# Fitting a minibinder to a Prevotella transposase family protein

The surface covered by the binder was largely hydrophobic. On the target, a transposase family protein from Prevotella, it comprised a helical face of aromatic and aliphatic side chains interspersed with aspartates, a neighbouring loop, and a few strand residues. The sequence used may represent a single domain of the protein.

Target sequence: MNTSIMQNALGVSQQDCQNLRYEGNNLVLEIQTPMEKLCCPVCGSHNINRNGSHIRRFVSVPIGLSKTYLDMRVHRIQCHDCGCIKQENIDFAKGKRRHTIAFANMVLDLSRFATIQDISWFLQVSWDVVRNIQMEFLQSKYSNPDLSMLRRISIDEFATHKGHVYKTIVVDLDNGHIVYVGDGNGKNALDGF

The binder was a 63-residue protein with three helices.

Starting sequence: QQMPFGLAIRMLRHMPLFDEFEAMMKANGLDPEEQDPDKPVTPEQMAKMQRAYDDLVRELLAQ

Folding the sequences together gives this model.
């Protein structure tokens, strides 16, 4: 698969596709950052060595009807300028997420007209994956609210999973808008408010 | 599946390479514009979509 397809279709610009294969009915793209693009995750230096690697799997946007995975060989970098020994940065996924930013954006786009159940069925991911992407978006959007015009609020709690994983929502009662979303319930759920 | 054909196509339009996939669907006898969007996806429509998908993947592997 060429670089143009990776960049335009999958939202992946820094990695090369080494192989494309099936795993059952699922498509798997094996990707890796080429040596000339690797740099220190701390200082950006190219004066580095590779110091081990492991495979990390991400759920990607699908190609046609198939669930598509990216299997990335993630290199650990030893930097000779700053001395760090850390894994390379991954620009198409946040932190420890098991899906790409492009996948999350697609879930949010479909959310404008489709239910969680429809999206879950269509993208072949659990209801919880879809719901968590939606909740992370809402939490990010409302994590630093402008409170200067707030007069009255309500505080509500709801379960995001049947196992008692909760979110807390703060709503401006004058306009009905969500102004903050926090993790958990109880007193500590408002720590970022 | 009970998903209306129109909804399935609307979701597919958000996928990468939809224009290529649509061309393959037409080549396999499934023009999305000629189908009733309110009726559920039929087994025949699903089979044509699957063949179109297989054709698209084959072309990607040839590159």
């Amino acid at each position: 698969m060429n670089t143009s397809i990776m960049q335009n279709a999958l939202g992946v610009s820094q990695q090369d596709c080494q192989n494309l294969r099936y795993e059952g009915n699922n498509l798997v793209l094996e990707i890796q950052t080429p040596m000339e693009k690797l740099c220190c995750p701390v200082c950006g230096s190219h004066n580095i060595n590779r110091n081990g690697s492991h495979i990390r799997r991400f759920v990607s946007v699908p190609i046609g009807l198939s669930k598509t995975y990216l299997d990335m060989r993630v290199h650990r970098i030893q930097c000779h300028d700053c001395g760090c020994i850390k894994q390379e940065n991954i620009d198409f996924a946040k932190g420890k997420r098991r899906h790409t930013i492009a996948f999350a954006n697609m879930v949010l786009d479909l959310s404008r007209f489709a239910t969680i159940q429809d999206i879950s069925w269509f993208l072949q991911v659990s209801w919880d994956v879809v719901r968590n992407i939606q909740m992370e978006f809402l939490q990010s959007k409302y994590s630093n609210p402008d409170l200067s015009m707030l007069r009255r609020i309500s505080i509500d709690e709801f379960a995001t999973h049947k196992g008692h994983v909760y979110k807390t929502i703060v709503v401006d009662l004058d306009n009905g808008h969500i102004v903050y979303v926090g993790d958990g319930n109880g007193k500590n759920a408002l720590d970022g408010f | 599946q009970q998903m209306p054909f129109g909804l399935a196509i609307r979701m597919l339009r958000h996928m990468p390479l939809f224009d290529e996939f649509e061309a393959m669907m037409k080549a396999n006898g499934l023009d999305p514009e000629e189908q009733d969007p309110d009726k559920p996806v039929t087994p025949e429509q699903m089979a044509k979509m699957q063949r179109a998908y297989d054709d698209l993947v084959r072309e990607l592997l040839a590159q």

At the outset, binder helix 1 lay against Leu110, Phe113, Ile119 and Phe122 on the target's helical face, and the binder's N-terminus reached target Asp118 and Trp121. Binder helix 3 crossed the target loop from Ile63 to Ser66 and continued to the strand residues Leu20 and Tyr22.

All structures and binding effects described here, however reasonable they seem, were computed rather than measured. Each step altered the parent sequence, meaning the best design up to that point, and a variant replaced it only if predicted to bind better.

## Helix 1 beside target Leu110 and Phe113

Step 1 combined Gln1Arg and His14Ile. Binder Gln1 had rested on target Trp121, and His14, near the end of helix 1, on target Leu110 and Phe113. The variant was predicted to bind less tightly than the parent sequence. It could not be placed reliably on the target, so its contacts offered no explanation, and neither substitution could be singled out.

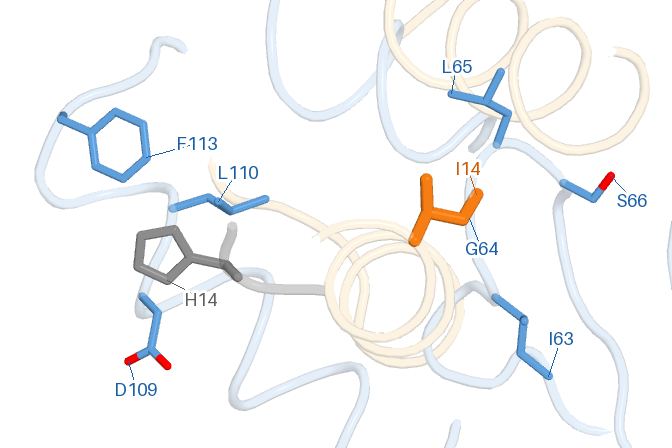
His14Ile, overlaid on the parent pose near target Asp109, Leu110 and Phe113, with the old side chain in gray, the new one in orange and target residues in blue. Dashes in these pictures mark polar contacts in a single prediction; the text follows the consensus of the predictions, so the two can differ.

Step 2 made His14Asn alone, again replacing the ring that touched target Leu110 and Phe113. Introducing it lowered the predicted affinity, and no dependable binding arrangement emerged. A short, polar amide plausibly covered these two nonpolar side chains less well than histidine had.

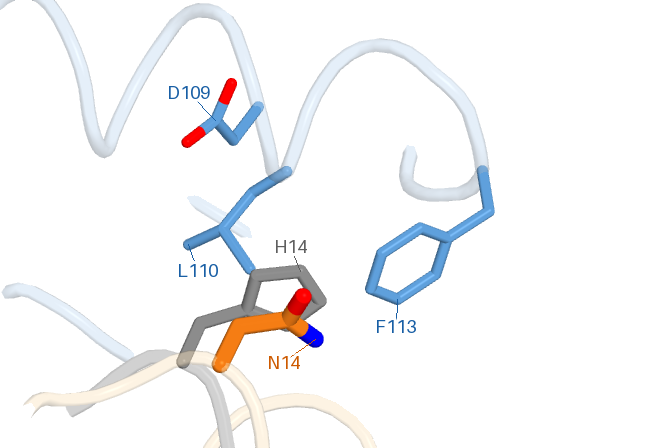
His14Asn beside target Asp109, Leu110 and Phe113.

## The target loop and the binder's N-terminus

Step 3 introduced Tyr53Leu in helix 3. The tyrosine had lain along target Ile63, Gly64, Leu65 and Ser66, with a hydrogen bond to Ser66. The substitution pushed predicted binding upward, and the variant became the parent sequence.

Leu53 touched only target Ile63 and Ser66. Elsewhere, binder Leu12 reached target Gly64, and binder Met46 and Met49 reached target Leu65, although binder Val57 left target Tyr22. Removing the bulky ring may have let the surrounding binder surface settle closer to the loop.

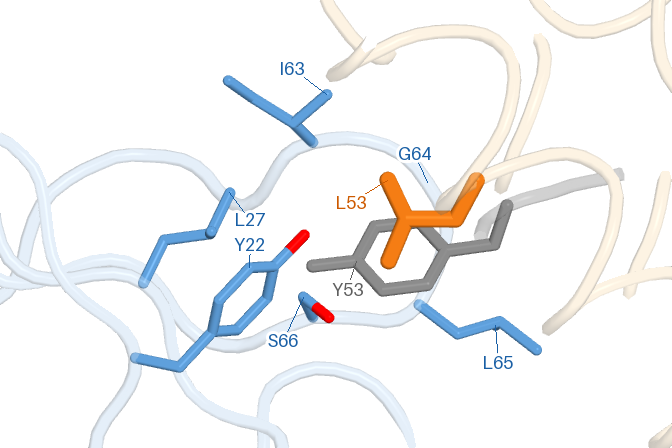
Tyr53Leu with the target loop from Ile63 to Ser66 and target Tyr22 and Leu27.

Step 4 paired Gln1Tyr with Leu53Asn. In the parent sequence, Gln1 only grazed target Trp121, while Leu53 lay against target Ile63 and Ser66. The pair rendered the modelled binder far stickier toward the target, and both substitutions were carried forward.

Tyr1 spread across target Gln117, Asp118 and Trp121 and formed a hydrogen bond to Asp118. Asn53 sat against target Leu65 and made hydrogen bonds to its backbone and to Ser66. Binder Met3, Leu7 and Phe21 also gained contacts, while some others were lost. Loops often leave backbone groups available to a compact polar side chain, which may have suited asparagine, but this step could not divide the credit between the two sites.

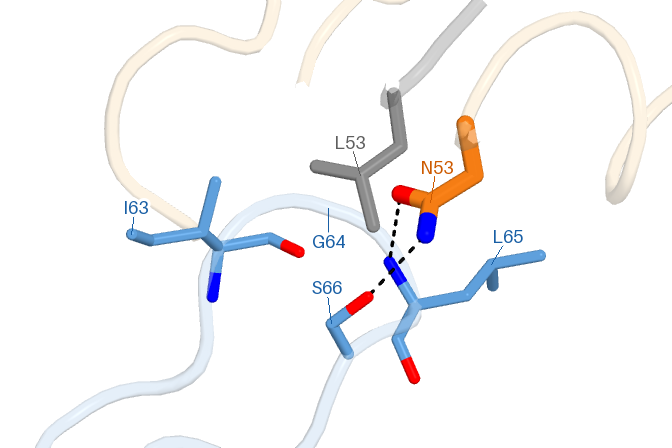
Leu53Asn against target Ile63, Gly64, Leu65 and Ser66.

## Helices 1 and 3 across the hydrophobic surface

Step 5 combined His14Ala, at the contact with target Leu110 and Phe113, and Ala23Glu, at a helix 2 position with no consistent partner on the target. The predicted interaction was poorer than that of the parent sequence. Ala14 still touched target Leu110 but fell short of Phe113, and Glu23 remained unengaged. Lost coverage of the aromatic ring was the likelier cause, though an effect of the added charge could not be excluded.

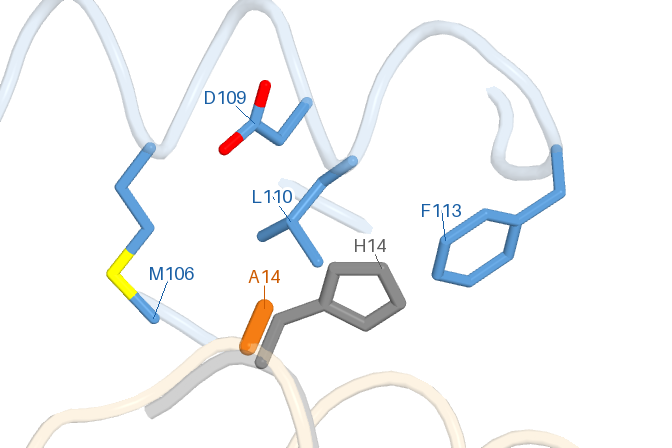
His14Ala near target Met106, Asp109, Leu110 and Phe113.

Step 6 introduced Ala8Tyr and Met49Tyr. Binder Ala8 had scarcely reached target Phe122, whereas Met49 had leaned on target Leu65. The expected effect was that binding became neither stronger nor weaker, so the parent sequence stayed. Tyr8 engaged target Trp121 and Phe122, but Tyr49 only brushed Leu65. A gain at one site may have cancelled a loss at the other, or both may have mattered little.

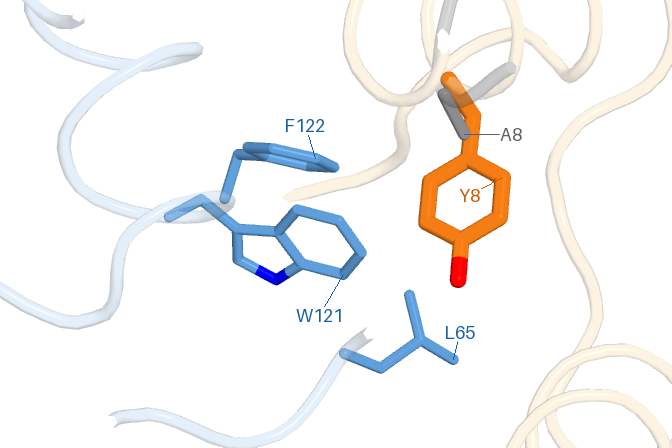
Ala8Tyr with target Leu65, Trp121 and Phe122.

Step 7 made Met11Ile and Asn53Leu. Binder Met11 had nestled among target Leu110, Phe113, Ile119 and Phe122, and Asn53 had been hydrogen-bonded to target Leu65 and Ser66. The variant was expected to bind less tightly than the parent sequence. Ile11 no longer reached target Ile119, and Leu53 returned to target Ile63 and Ser66 without hydrogen bonds. Either the branched isoleucine or the leucine could have fitted less well.

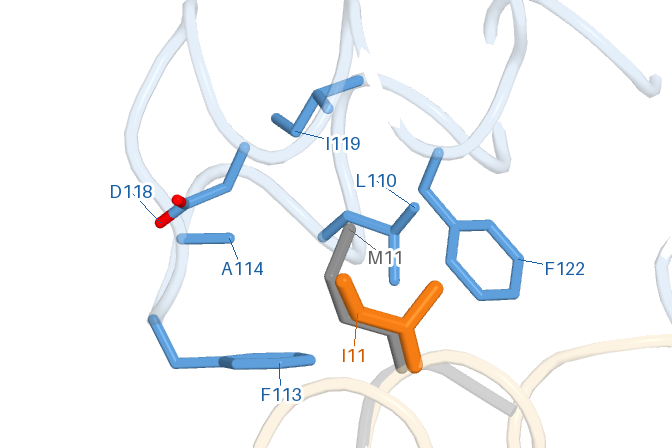
Met11Ile among target Leu110, Phe113, Ile119 and Phe122.

Step 8 made Asn53Ser, shortening the side chain that bonded to target Leu65 and Ser66. Introducing it left the predicted affinity about the same, and asparagine was retained. Ser53 reproduced both hydrogen bonds and the contact with target Leu65, suggesting that a small hydroxyl group could do the work of the amide.

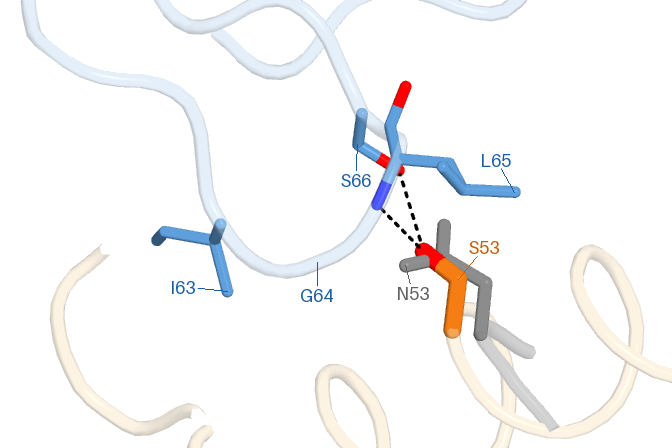
Asn53Ser beside the target loop from Ile63 to Ser66.

Step 9 introduced Met11Tyr where the methionine met target Leu110, Phe113, Ile119 and Phe122. It drove predicted binding sharply downward. Tyr11 touched target Ala114 in place of Ile119, while binder Tyr1 lost its packing against target Gln117 and Asp118, and binder Met3 also left Asp118. A rigid, hydroxyl-tipped ring probably could not adapt to this site as flexible methionine did, and the disturbance appeared to spread to the binder's N-terminus.

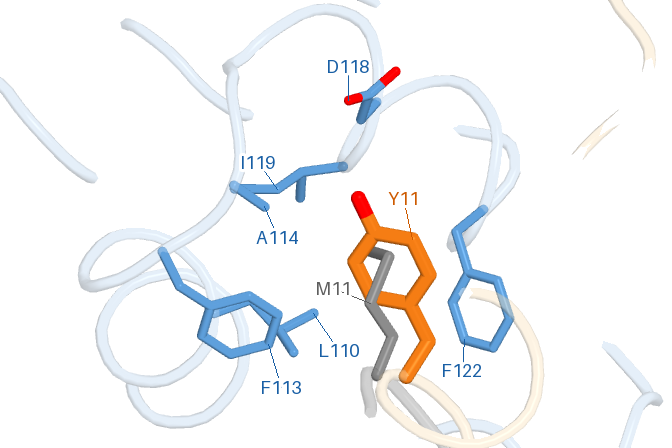
Met11Tyr with target Leu110, Phe113, Ala114, Asp118, Ile119 and Phe122.

Step 10 made Val57Ile in helix 3, where the valine had touched the target strand residues Tyr22 and Leu27. The computed interaction was about equal to that of the parent sequence, which was kept. Ile57 held on to target Leu27 and exchanged Tyr22 for Ile63, so the extra carbon apparently shifted the packing without improving it.

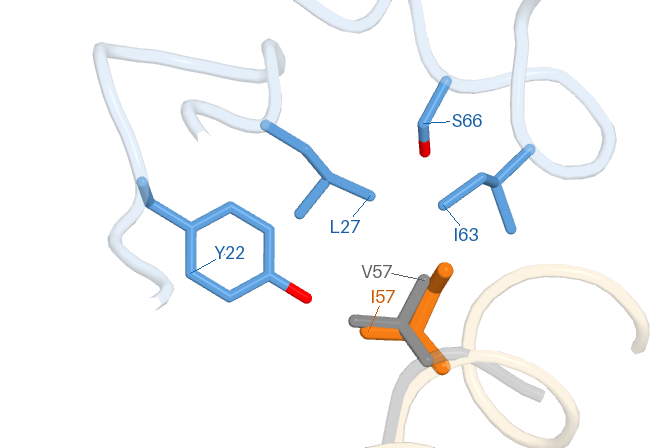
Val57Ile near target Tyr22, Leu27, Ile63 and Ser66.

Step 11 combined Met11Trp and Val57Ala, replacing the methionine among target Leu110, Phe113, Ile119 and Phe122 and the valine on target Tyr22 and Leu27. The predicted effect was much weaker binding. No trustworthy placement of the binder was obtained. Crowding by the large indole would agree with the tyrosine result, although shortening Val57 may have contributed.

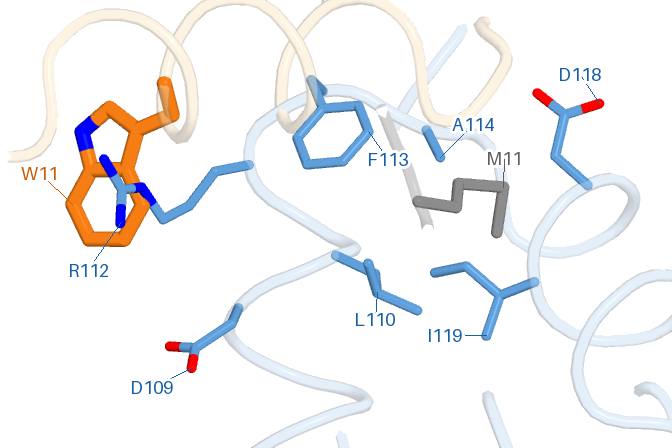
Met11Trp overlaid on the parent pose, near target Leu110, Phe113, Ala114 and Ile119.

## The polar margins of the helical face

Step 12 paired Tyr1Gln with Gln50Arg. Binder Tyr1 had contacted target Gln117, Asp118 and Trp121, while Gln50 had only skimmed target Leu65. The variant was predicted to bind about as well as the parent sequence and was not adopted.

Gln1 lost the hydrogen bond to target Asp118 and made only faint contact with Gln117 and Trp121, and Arg50 stayed marginal. Unless arginine compensated in some way, Tyr1 contributed less than its contacts implied, which pointed toward position 53 as the main source of the gain in step 4.

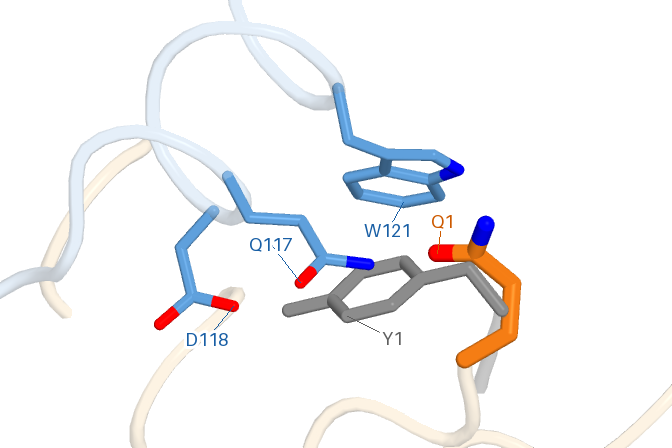
Tyr1Gln beside target Gln117, Asp118 and Trp121.

Step 13 introduced Ala8Leu and His14Arg, both in helix 1. Ala8 had been just within reach of target Phe122, and His14 had covered target Leu110 and Phe113. Introducing the pair raised the predicted affinity, and the variant became the parent sequence.

Leu8 now pressed against target Phe122. Arg14 preserved the histidine's contacts and added a salt bridge to target Asp109, as a long side chain can lay its carbon stem on a nonpolar patch while its charged tip reaches beyond. Binder Met15 gained target Leu110 and binder Met46 gained target Trp121, though Met11 no longer met target Ile119. Either substitution, or both, could have produced the improvement.

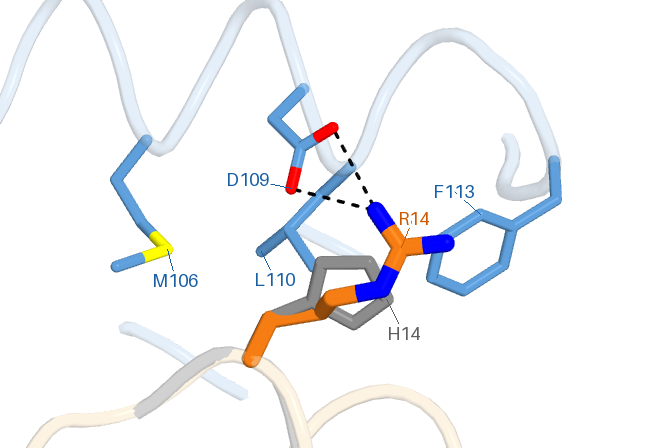
His14Arg with target Met106, Asp109, Leu110 and Phe113.

Step 14 made Tyr1Asn and Leu17Met. Tyr1 had again spanned target Gln117, Asp118 and Trp121, and Leu17, in the loop after helix 1, had touched target Ile63. The pair moved predicted binding in neither direction and was set aside. Asn1 contacted only target Trp121, and Met17 lightly met target Ile5. The lost contacts appeared dispensable, perhaps because they lay at the edge of the interface.

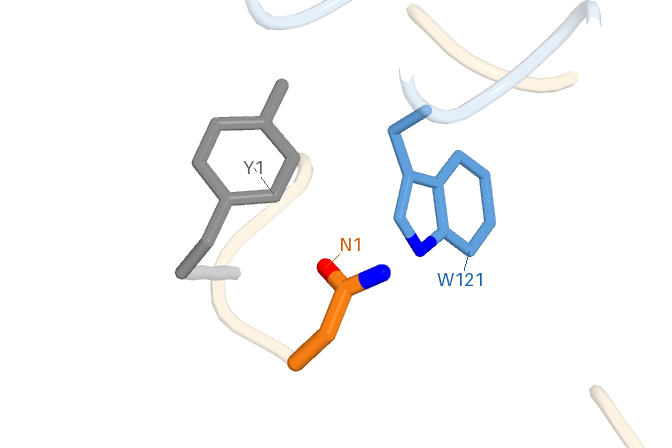
Tyr1Asn beside target Trp121, with the parent binder overlaid on the variant's pose.

## The helical face and the neighbouring loop

Step 15 combined Arg14Lys and Asn53Val. Arg14 had paired with target Asp109 while covering Leu110 and Phe113, and Asn53 had bonded to target Leu65 and Ser66. The substitutions left the modelled binder no more or less sticky, and the parent sequence stood.

Lys14 kept the nonpolar contacts without the salt bridge. Val53 touched target Gly64 without hydrogen bonds, while binder Met46 and Met49 gained target Leu65. The polar bonds therefore seemed replaceable, and reach at position 14 and compactness at position 53 may have mattered more.

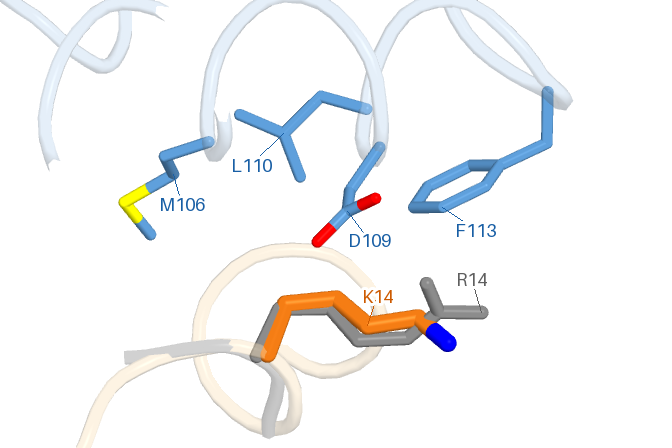
Arg14Lys near target Met106, Asp109, Leu110 and Phe113.

Step 16 introduced Met11Lys at the contact with target Leu110, Phe113 and Phe122. The predicted interaction was far poorer than that of the parent sequence. Lys11 touched the same residues, although binder Tyr1 lost its hold on target Gln117 and Asp118. Because lysine resembles methionine in length and flexibility, the probable cost lay in drawing a charge out of water into nonpolar surroundings.

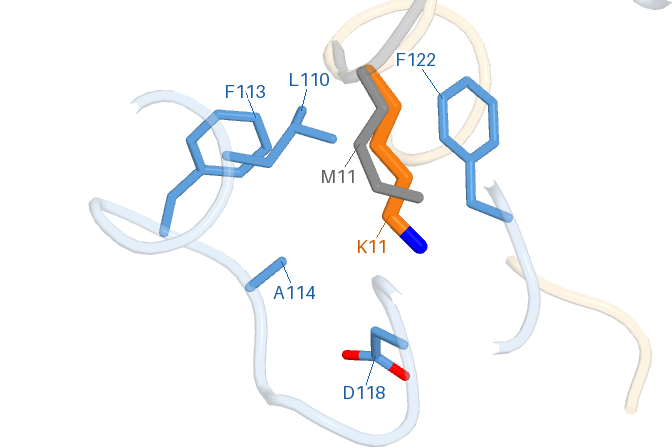
Met11Lys among target Leu110, Phe113, Ala114, Asp118 and Phe122.

Step 17 paired Met11Gly with Gln63Phe. Met11 had sat among target Leu110, Phe113 and Phe122, while the binder's terminal Gln63 had grazed target Met1, Asn2 and Ile5. The expected effect was weaker binding. Gly11 hardly reached the methionine's partners, and Phe63 only brushed target Met1 and Asn2. An unfilled hydrophobic site, perhaps with a less stable helix, was the likelier explanation, though the substitutions were not tested separately.

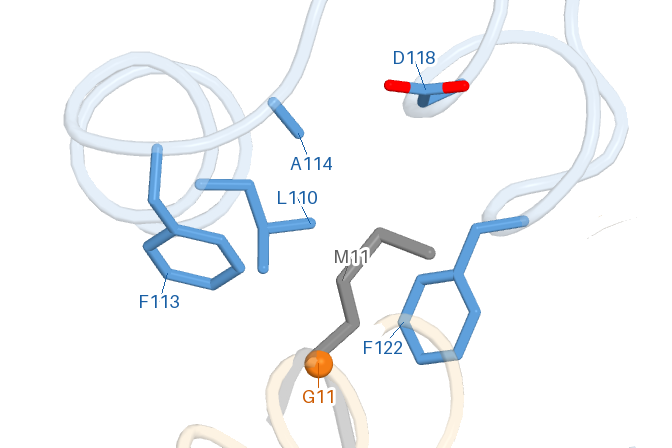
Met11Gly facing target Leu110, Phe113 and Phe122.

Step 18 combined Met11Tyr and Asn53Asp, altering both the contact with target Leu110, Phe113 and Phe122 and the hydrogen-bond partner of target Leu65 and Ser66. The variant was predicted to bind far less tightly than the parent sequence, and its position on the target was uncertain. Met11Tyr alone had caused a large predicted loss in step 9, so no separate penalty could be assigned to aspartate.

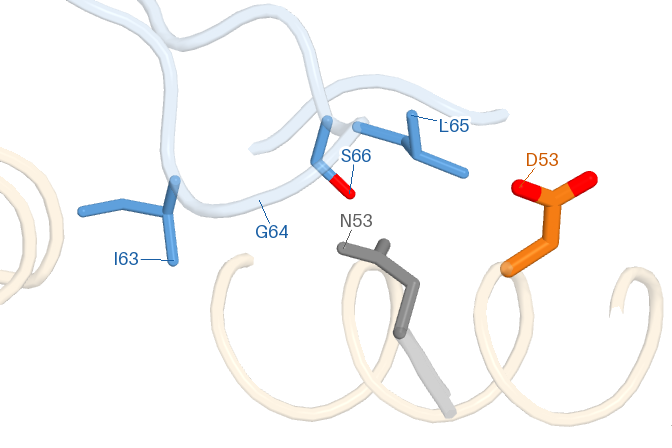
Asn53Asp overlaid on the parent pose, beside the target loop from Ile63 to Ser66.

## The whole interface

The best design was the one reached in step 13. It differed from the start by Gln1Tyr, Ala8Leu, His14Arg and Tyr53Asn, had a confidently modelled interface, and was predicted to bind far better than the starting binder.

Final sequence: YQMPFGLLIRMLRRMPLFDEFEAMMKANGLDPEEQDPDKPVTPEQMAKMQRANDDLVRELLAQ

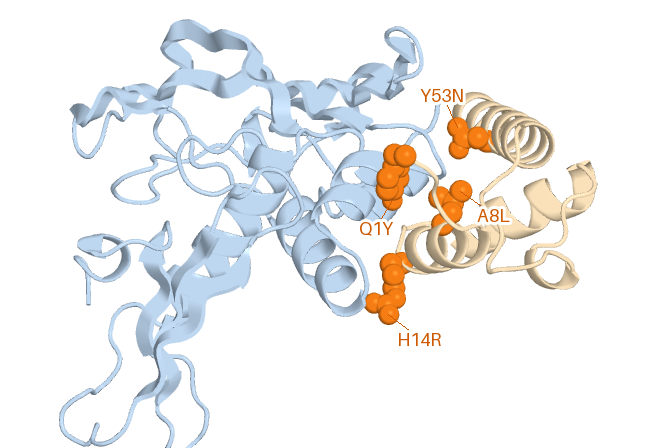
The final complex, with the target in pale blue, the binder in pale orange and the side chains that differ from the start as orange spheres.

The predictions favored a flexible, uncharged, hydrophobic side chain at binder position 11, among target Leu110, Phe113 and Phe122; every variant lacking this methionine fared worse. Binder Leu7, Leu8, Leu12 and Met15 extended that packing, though their individual contributions were not isolated. At position 14, the favored designs carried arginine or lysine, long enough to cover target Leu110 and Phe113 and positively charged near Asp109. At position 53, against the target loop, they carried a compact, neutral residue: asparagine, serine or, alongside Lys14, valine. Position 1 was tolerant, and position 57 accepted valine or isoleucine.

The choices to avoid, according to the predictions, were an aromatic ring or a positive charge at binder position 11, and probably an empty space there too, along with a short side chain at position 14 and a bulky ring at position 53.